# Antibody variants against a bacterial BrnT family toxin

A phenylalanine on a strand near the N-terminus was the most distinctive residue of this site, ringed by light-chain loops in the starting design. The target was a bacterial BrnT family toxin, and the binder was an antibody Fv. All structures and binding outcomes here were predicted by computer, and none was measured.

Target sequence: MPLYFFHWTEDIIEHLTLNGVSPDDFETVVMDEASEVTTSRSTGRPVRIGFTDDGRLLLCVFDWIDDQETEIEPRTAYEIHA

Starting design: VH: QVQLQQSGPRLVRPSQTLSLTCAISGDSISNGKYAWSWIRQSPSRGLEWLGRTYYYGSGSNEYAVSVKSRITVNPDTSRNQFTLQLNSVTPEDTALYYCARSSVAGRPGRLDYWGQGTLVTVSS VL: QSALTQPASVSGSPGQSITISCTGTSSDIGRANYVTWYQQHPDKAPKVLLYYVSSRQSGVSSRFSGSKSGNTASLTISGLQAEDQADYHCSSAESPNQLVFGGGTKLTVL

Folding the sequences together gives this model.
């Protein structure tokens, strides 16, 4: 499991809360090795798709802050239905 | 409901090993979402995070720099508990010791469930 | 060895607002928003009040609020009540694998 440092801001936490996503949900999905790795079609940002503890499928979008890909700035997340 | 129950001796002699146990109910130590920590509290230094264990099949441990050379945190999945071993103790290790759960594994998180605390005295 | 600096004590009267500071460096509080505040009553384990700087733990009164500017985080308690008399601790991530605490602040309600 990768160890990332997540750079949460108040605005992003508030944004995710409006989508029903907690910071804990986001980190769970992004650090889960079973999550799908892809990129956003609209922005090119990194994306992880995976399940929360309560079985929701989330799409999580973030930026890498560093070239070594160890530090993450969360951007948005929302539940998707396959 | 998650509960953490501590046990272990309250008096330890200088140079010996301090050993404490934290039993978990209402959750599993092998739950990959959480980390399991030891913290101590003293009047002179306040709260100090000592180390944690979190389970990814093989287990992972992380320790505070200040105690890294003397500490071991061991998970026991069969008993659903984890232990603290702190070697070569001195009177400066006298403190109230807590176990606690971290809200997210693999990173510093909030400590949301705490054990009852164990006051350990290191004295001749 | 507290890596974060808090005032040793603060006091206030019922109904007033008080603020407790928690000052670190660009390596901890200034690096990211992993600031957690705990309340500790005598003979009890600490309990979470706020996390991620300003997010309130479930069941915590809206009288408790948090903020951060640069390397300093702040806990504000409005409408001070007698039961708020307790010790208050801040913590921050220093890295993905290090957690540091402040020295603690004793709040006295006069």
């Amino acid at each position: 499991m990768p160890l990332y440092f997540f750079h949460w801001t108040e605005d992003i936490i508030e944004h995710l809360t409006l989508n029903g996503v907690s910071p804990d949900d986001f980190e769970t999905v992004v650090m889960d090795e079973a999550s799908e790795v892809t990129t956003s079609r609209s922005t090119g940002r990194p994306v992880r798709i995976g399940f929360t503890d309560d079985g929701r499928l989330l799409l999580c979008v973030f930026d890498w802050i560093d070239d070594q890909e160890t530090e993450i700035e969360p951007r948005t997340a929302y539940e998707i239905h396959a | 409901q998650v509960q953490l129950q501590q046990s272990g001796p309250r008096l330890v002699r200088p140079s010996q090993t301090l050993s404490l146990t934290c039993a978990i109910s209402g959750d599993s130590i092998s739950n990959g979402k959480y980390a399991w920590s030891w913290i101590r509290q003293s009047p002179s230094r306040g709260l100090e995070w000592l180390g944690r264990t979190y389970y990814y099949g093989s287990g992972s441990n992380e320790y505070a720099v200040s105690v890294k050379s003397r500490i071991t945190v061991n998970p026991d999945t069969s008993r659903n508990q984890f232990t603290l071993q702190l070697n070569s103790v001195t009177p400066e290790d006298t403190a109230l010791y807590y176990c606690a759960r971290s809200s997210v594994a693999g990173r510093p998180g909030r400590l949301d469930y705490w054990g009852q605390g164990t006051l350990v005295t290191v004295s001749s | 060895q507290s890596a974060l600096t808090q005032p040793a004590s603060v006091s206030g009267s019922p109904g007033q607002s008080i603020t407790i500071s928690c000052t670190g460096t660009s390596s901890d509080i200034g690096r990211a928003n992993y600031v957690t505040w705990y309340q500790q009553h005598p003979d009890k384990a600490p309990k979470v009040l706020l996390y991620y700087v300003s997010s309130r733990q479930s069941g915590v009164s809206s009288r408790f609020s948090g903020s951060k500017s640069g390397n300093t985080a702040s806990l504000t308690i409005s409408g001070l009540q007698a039961e708020d008399q307790a010790d208050y601790h801040c913590s921050s991530a220093e890295s993905p694998n290090q957690l540091v605490f402040g020295g603690g602040t004793k709040l006295t309600v006069l």

Numbering runs sequentially along each chain, without an antibody scheme. On the target, that phenylalanine, Phe5, lay between Leu3 and Trp8, and the site also included the acidic Asp24, Glu27 and Asp53. Each mutant was built from and compared with the reference, meaning the best design so far, initially the starting design.

## 1. Heavy Y56R + light Y52F

With heavy Y56R + light Y52F, computed binding went down. Heavy Tyr56 had rested on target Met1, while light Tyr52 had lain against target Trp8 and Pro23 and hydrogen-bonded to Asp24. Phenylalanine lacks the hydroxyl for that bond, a possible cost, but the mutant could not be placed reliably and the changes were not separated.

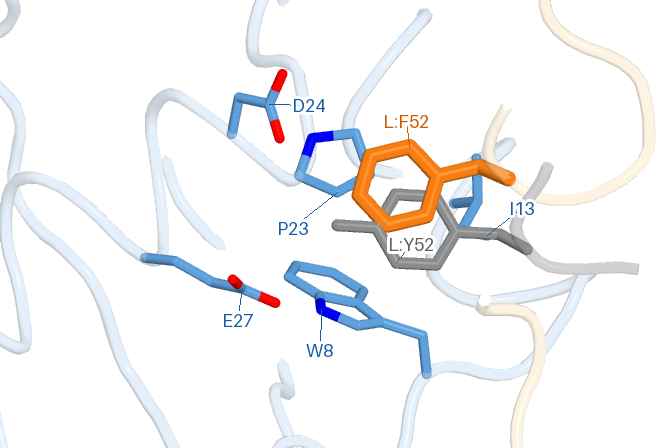
Light Y52F is shown with target Trp8, Pro23 and Asp24, with the old side chain gray, the new one orange and target residues blue. Dashes in these pictures mark polar contacts in a single prediction; the discussion ignores those that don't recur across predictions.

## 2. Heavy Y56N + light P96L

Heavy Y56N + light P96L scored about level with the reference and was not kept. Heavy Asn56 stayed against target Met1 and added a hydrogen bond to its backbone. Light Leu96 reached target Leu3, Tyr4 and Phe5, where proline had met only Phe5. Heavy Tyr54 lost touch with target Leu3, however, so gains and losses may have cancelled.

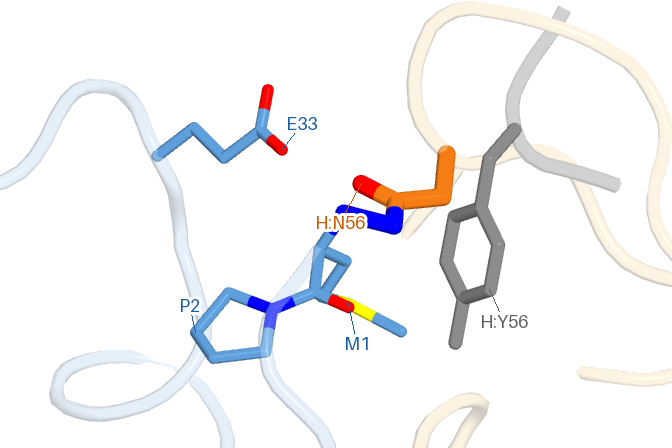
Heavy Y56N is shown with target Met1, Pro2 and Glu33.

## 3. Light A32Y

The light A32Y mutant was expected to be a weaker binder than the reference. Light Ala32 had sat against target Phe5, and the tyrosine version gave no dependable complex. The larger ring may have been hard to accommodate in this background, though no contacts were available to confirm that.

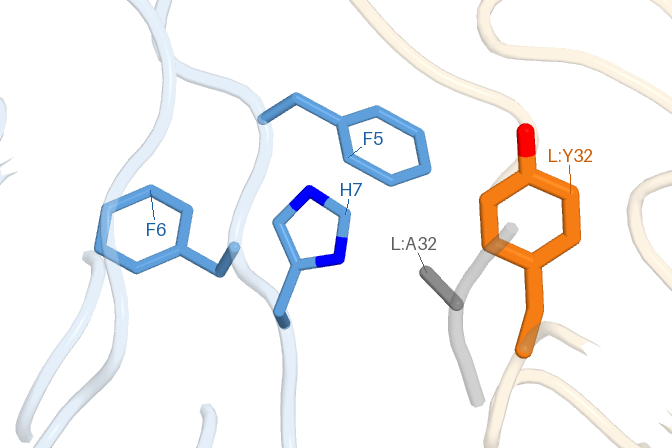
Light A32Y appears beside target Phe5, Phe6 and His7.

## 4. Heavy A105K + light A32Y

Heavy A105K + light A32Y scored above the reference and replaced it. In CDR-H3, heavy Ala105 had only grazed target Met31. Lysine stretched along target Asp24, Glu27 and Thr28, forming salt bridges with Asp24 and Asp53 and a hydrogen bond to Thr28. Light Tyr32 lay against target Phe5.

Heavy Val104 and Arg107 also engaged target Leu3, while heavy Lys33 released target Asp53 and heavy Tyr56 left target Met1. Because light A32Y alone had scored lower, the gain pointed to the lysine, whose long, positively charged side chain plausibly suited this acidic patch.

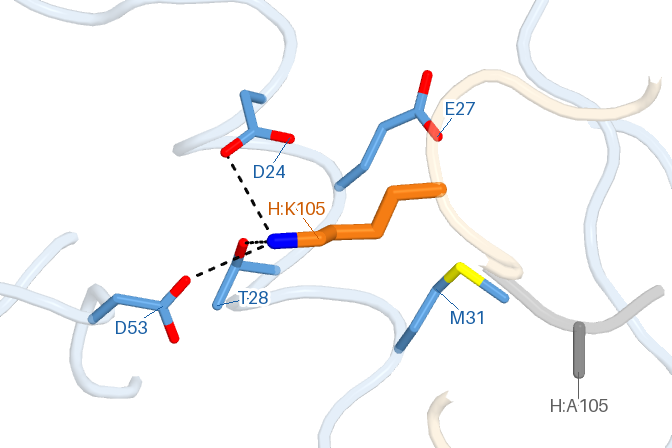
Heavy A105K is shown with target Asp24, Glu27, Thr28 and Asp53, with the old binder laid onto the new pose.

## 5. Heavy A35L

Computed binding went up with heavy A35L, and this mutant became the reference. Heavy Ala35 had made no consistent contact, whereas leucine reached target Leu3, a natural pairing of hydrophobic side chains. Heavy Tyr56 also regained target Met1 and bonded to Glu33, and heavy Pro108 met target Phe5. Some contacts lapsed, including that of light Asn33 with target Ile13. The benefit may have come from this wider resettling as much as from the leucine's own contact.

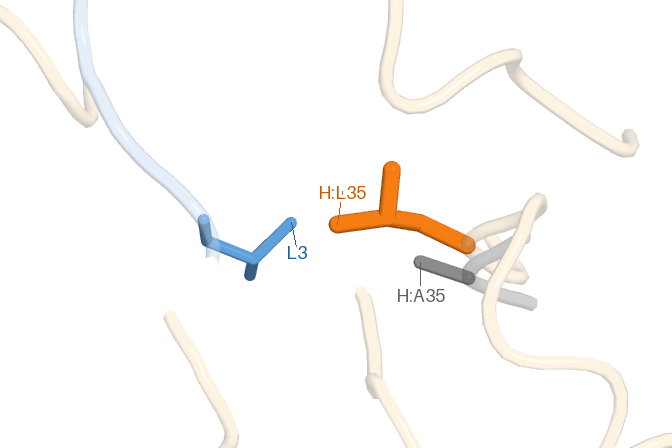
Heavy A35L appears beside target Leu3.

## 6. Heavy Y54F + heavy R110E

Heavy Y54F + heavy R110E scored far below the reference. Heavy Tyr54 had bonded to the backbone of target Met1 and touched Leu3, and heavy Arg110 had formed a salt bridge with target Asp24. No trustworthy pose emerged. Removing the hydroxyl and placing an acid near an acid were both plausible causes.

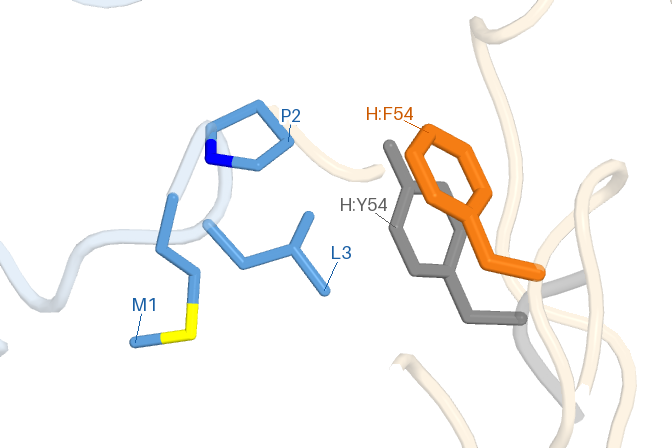
Heavy Y54F is shown with target Met1, Pro2 and Leu3.

## 7. Light S95Y

Light S95Y sent computed binding sharply down. Light Ser95 had merely brushed target Phe5, so its contacts did not explain the size of the drop, and the mutant's placement was uncertain. A bulky ring may have disturbed CDR-L3, where neighbouring light Pro96 rested on target Phe5.

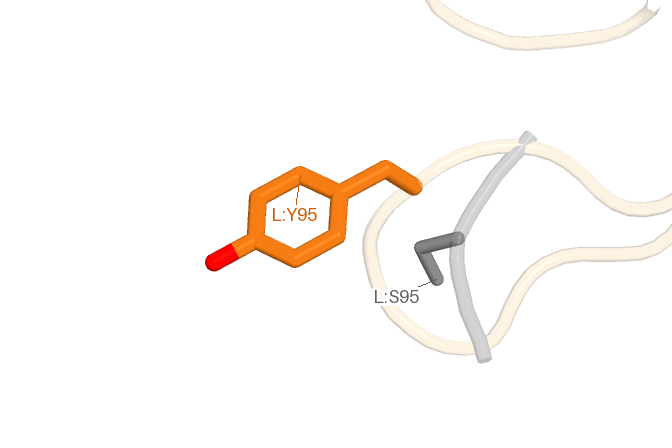
Light S95Y is laid onto the earlier design's pose, with no target residue close enough to draw.

## 8. Heavy V104T

The heavy V104T mutant was expected to be a much weaker binder. Valine had nestled among target Met1, Leu3 and Met31, but threonine held no lasting contact. Heavy Gly106 lost its backbone hydrogen bond to target Glu27, and heavy Arg107 rearranged along target Tyr4 and Phe5. Threonine is close to valine in size and shape, which suggested that polarity was the problem in this hydrophobic cluster.

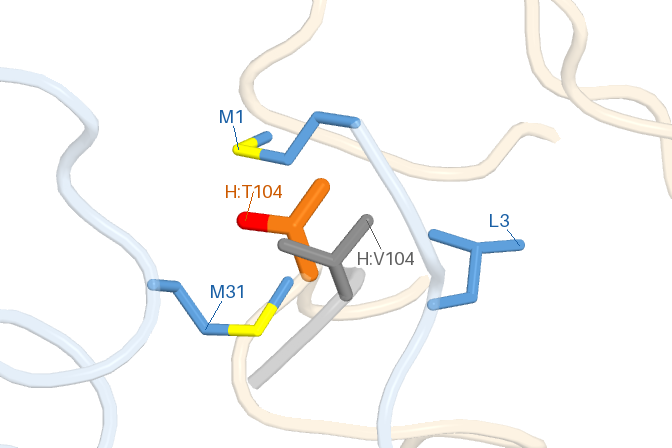
Heavy V104T is shown with target Met1, Leu3 and Met31.

## 9. Heavy P108M + light Y34L

With heavy P108M + light Y34L, computed binding went far down. Light Tyr34 had covered target Phe5, Phe6 and Trp8 while hydrogen-bonding to the Phe6 backbone and to Glu27. Leucine retained only the Phe5 contact, and heavy Met108 lost the proline's hold on that same target residue. Losing the tyrosine's ring and hydroxyl was a plausible cause, but the methionine could not be ruled out.

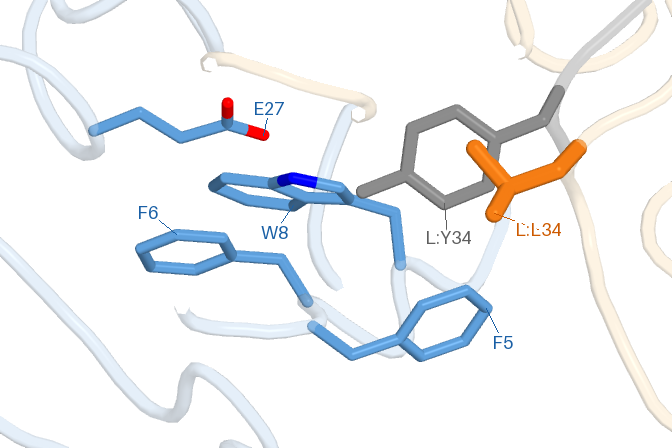
Light Y34L appears with target Phe5, Phe6, Trp8 and Glu27.

## 10. Light Y32I + light N33V

Light Y32I + light N33V scored far below the reference. Light Ile32 gave up the tyrosine's contact with target Phe5. Light Val33 touched target Trp8 and Ile13 but could not replace the asparagine's hydrogen bond to the Trp8 backbone. Target Phe5 also lost heavy Pro108 and gained light Ala93. Adjacent beta-branched residues may have strained CDR-L1, although neither change was tested alone.

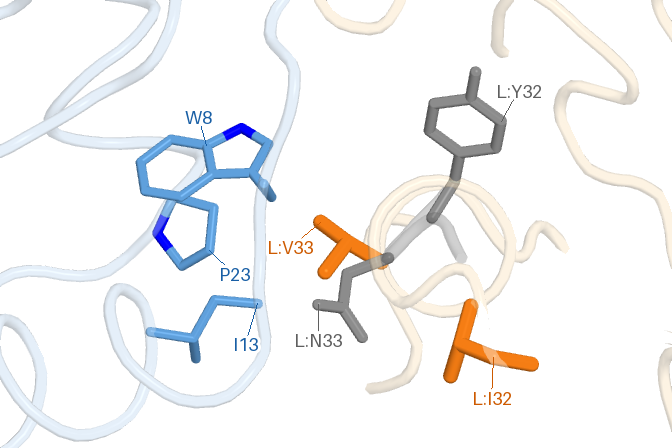
Light Y32I + light N33V is shown with target Trp8, Ile13 and Pro23, with the old binder laid onto the new pose.

## 11. Heavy Y56H + light P96Q

Heavy Y56H + light P96Q was expected to make a far weaker binder. Heavy Tyr56 had touched target Met1 and bonded to Glu33, and light Pro96 had leaned on target Phe5. The mutant had no reliable pose. Histidine's shorter reach or the loss of proline's rigid, nonpolar ring could each have contributed.

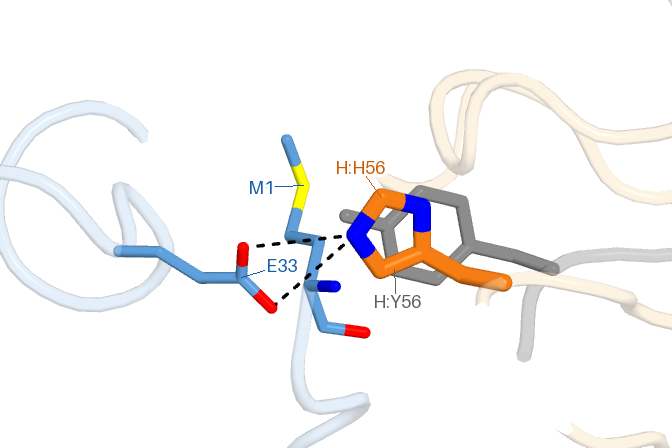
Heavy Y56H is shown with target Met1 and Glu33.

## 12. Heavy Y56T

Computed binding went down with heavy Y56T. Threonine kept neither the contact with target Met1 nor the hydrogen bond to Glu33, probably because it was too short. Elsewhere, light Tyr52 slipped off target Trp8, and heavy Lys105 regained target Glu27.

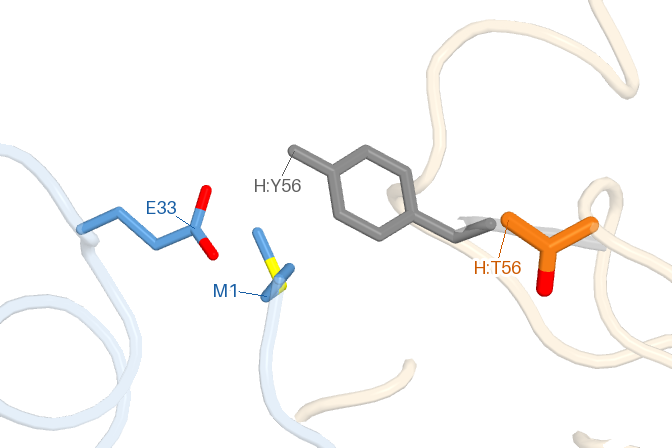
Heavy Y56T appears beside target Met1 and Glu33.

## 13. Heavy R107G

The heavy R107G mutant scored far below the reference. Arginine had lain against target Leu3 and hydrogen-bonded to the backbone of Leu3 and Tyr4. Glycine did none of this, and the salt bridge from heavy Arg110 to target Asp24 also disappeared. New contacts elsewhere, such as light Tyr32 with target His7, did not compensate. Glycine may also have loosened CDR-H3.

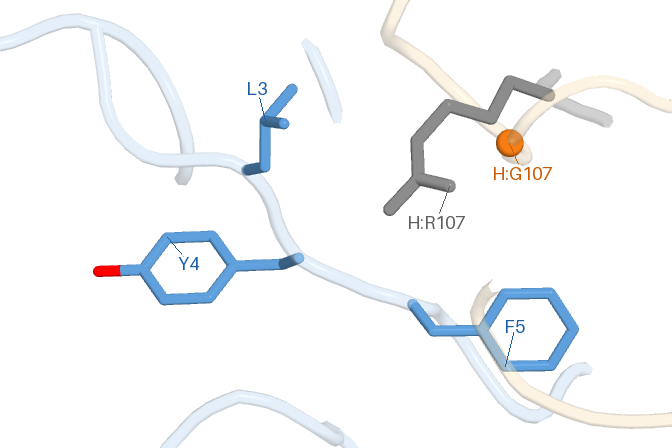
Heavy R107G is shown with target Leu3, Tyr4 and Phe5.

## 14. Light N33M + light S55F

With light N33M + light S55F, computed binding went sharply up, and the mutant became the reference. Light Met33 traded a hydrogen bond to the target Trp8 backbone for contact along Trp8, Thr9, Glu10 and Ile13. Light Phe55 reached target Ile13 and Pro23, where serine had made no stable contact.

Light Tyr52 left target Trp8 and bonded to Asp24, while heavy Leu35 and Pro108 drew away from target Leu3 and Phe5, respectively. Covering the hydrophobic surface around target Ile13 was the likeliest benefit, but the share of each change remained unknown.

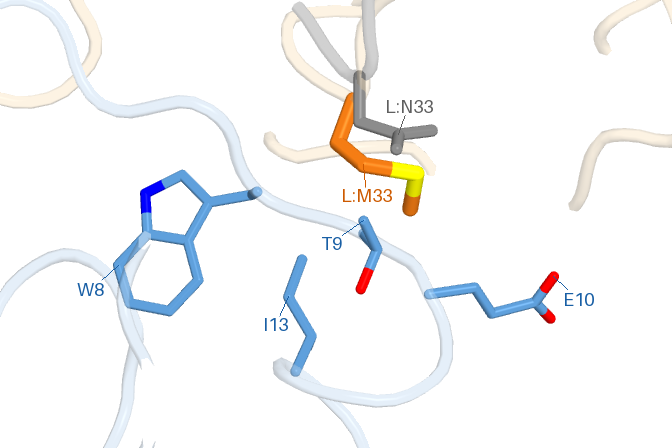
Light N33M is shown with target Trp8, Thr9, Glu10 and Ile13.

## 15. Heavy R107K

Heavy R107K left computed binding about unchanged, so the reference kept its arginine. Lysine still lay against target Leu3, but lacked the Phe5 contact and the hydrogen bonds to the Leu3 and Tyr4 backbone. Set beside the glycine mutant, this suggested that a long, positive side chain against target Leu3 mattered more than those bonds.

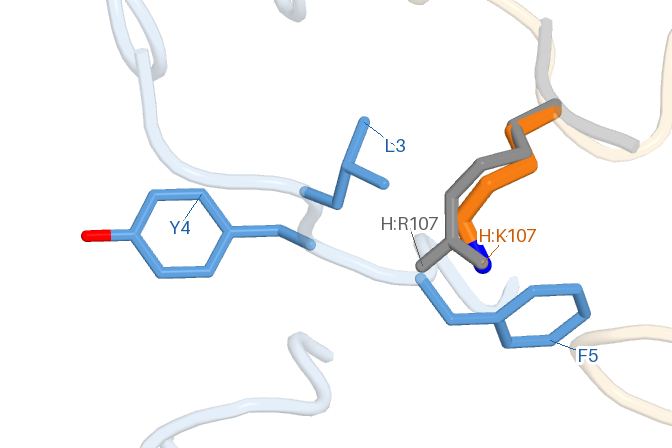
Heavy R107K appears with target Leu3, Tyr4 and Phe5.

## 16. Heavy Y56V + heavy G106N

Heavy Y56V + heavy G106N scored below the reference. Heavy Val56 scarcely reached target Met1 and lost the bond to Glu33, whereas heavy Asn106 preserved glycine's backbone bond to target Glu27. Heavy Lys105 and light Tyr52 sat less closely against target Asp24, which gained a hydrogen bond from light Tyr51. The decline resembled that of heavy Y56T, though the asparagine may have contributed.

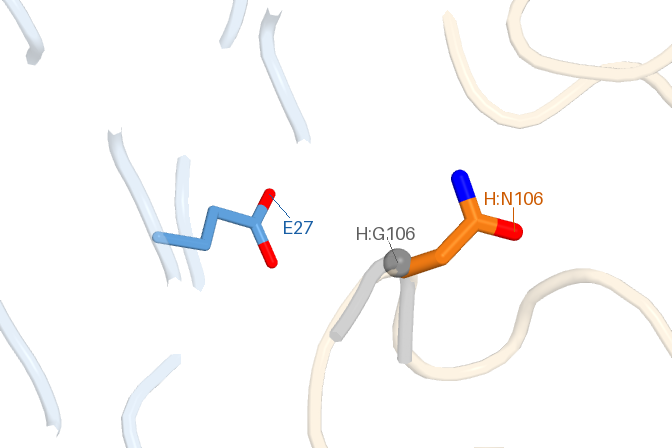
Heavy G106N is shown with target Glu27.

## The final design and what the predictions favored

Mutant 14 was the best overall and was expected to be a far stronger binder than the start. It carried heavy A35L + A105K and light A32Y + N33M + S55F.

Final design: VH: QVQLQQSGPRLVRPSQTLSLTCAISGDSISNGKYLWSWIRQSPSRGLEWLGRTYYYGSGSNEYAVSVKSRITVNPDTSRNQFTLQLNSVTPEDTALYYCARSSVKGRPGRLDYWGQGTLVTVSS VL: QSALTQPASVSGSPGQSITISCTGTSSDIGRYMYVTWYQQHPDKAPKVLLYYVSFRQSGVSSRFSGSKSGNTASLTISGLQAEDQADYHCSSAESPNQLVFGGGTKLTVL

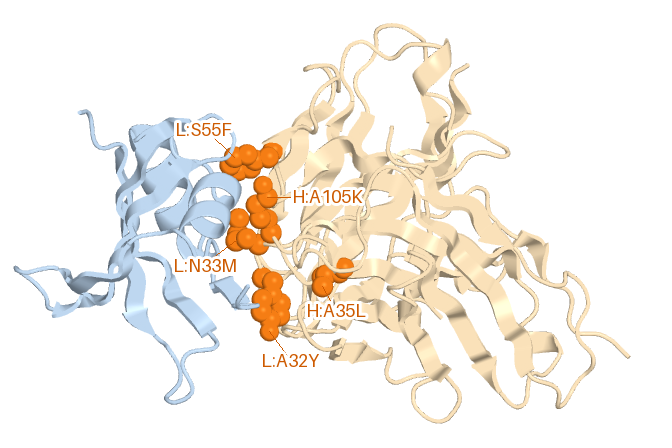
The whole final complex is shown with the target pale blue, the binder pale orange and the side chains that differ from the start as orange spheres.

On the heavy chain, the predictions favored a nonpolar Val104 against target Leu3 and Met31, Lys105 in the target's acidic patch, and arginine or lysine at 107. Heavy Tyr56 did better than threonine near target Met1 and Glu33, although asparagine was tolerated in one pairing. Heavy Leu35 helped when introduced, even though its direct contact did not persist.

On the light chain, the favored arrangement placed Tyr32, Tyr34 and Pro96 around target Phe5, and the hydrophobic pair Met33 and Phe55 over target Ile13. Light Tyr34, light Tyr52 and heavy Arg110 supplied polar partners for target Asp24 or Glu27. These preferences rested mostly on paired changes, and light Tyr32 was accepted only alongside heavy Lys105.

The clearest things to avoid were a polar residue at heavy 104, glycine at heavy 107 and a bulky ring at light 95, with an acid at heavy 110 also suspect. Overall, the predictions favored hydrophobic cover for target Leu3, Phe5 and Ile13, together with positive charges and tyrosine hydroxyls facing the target's acidic residues.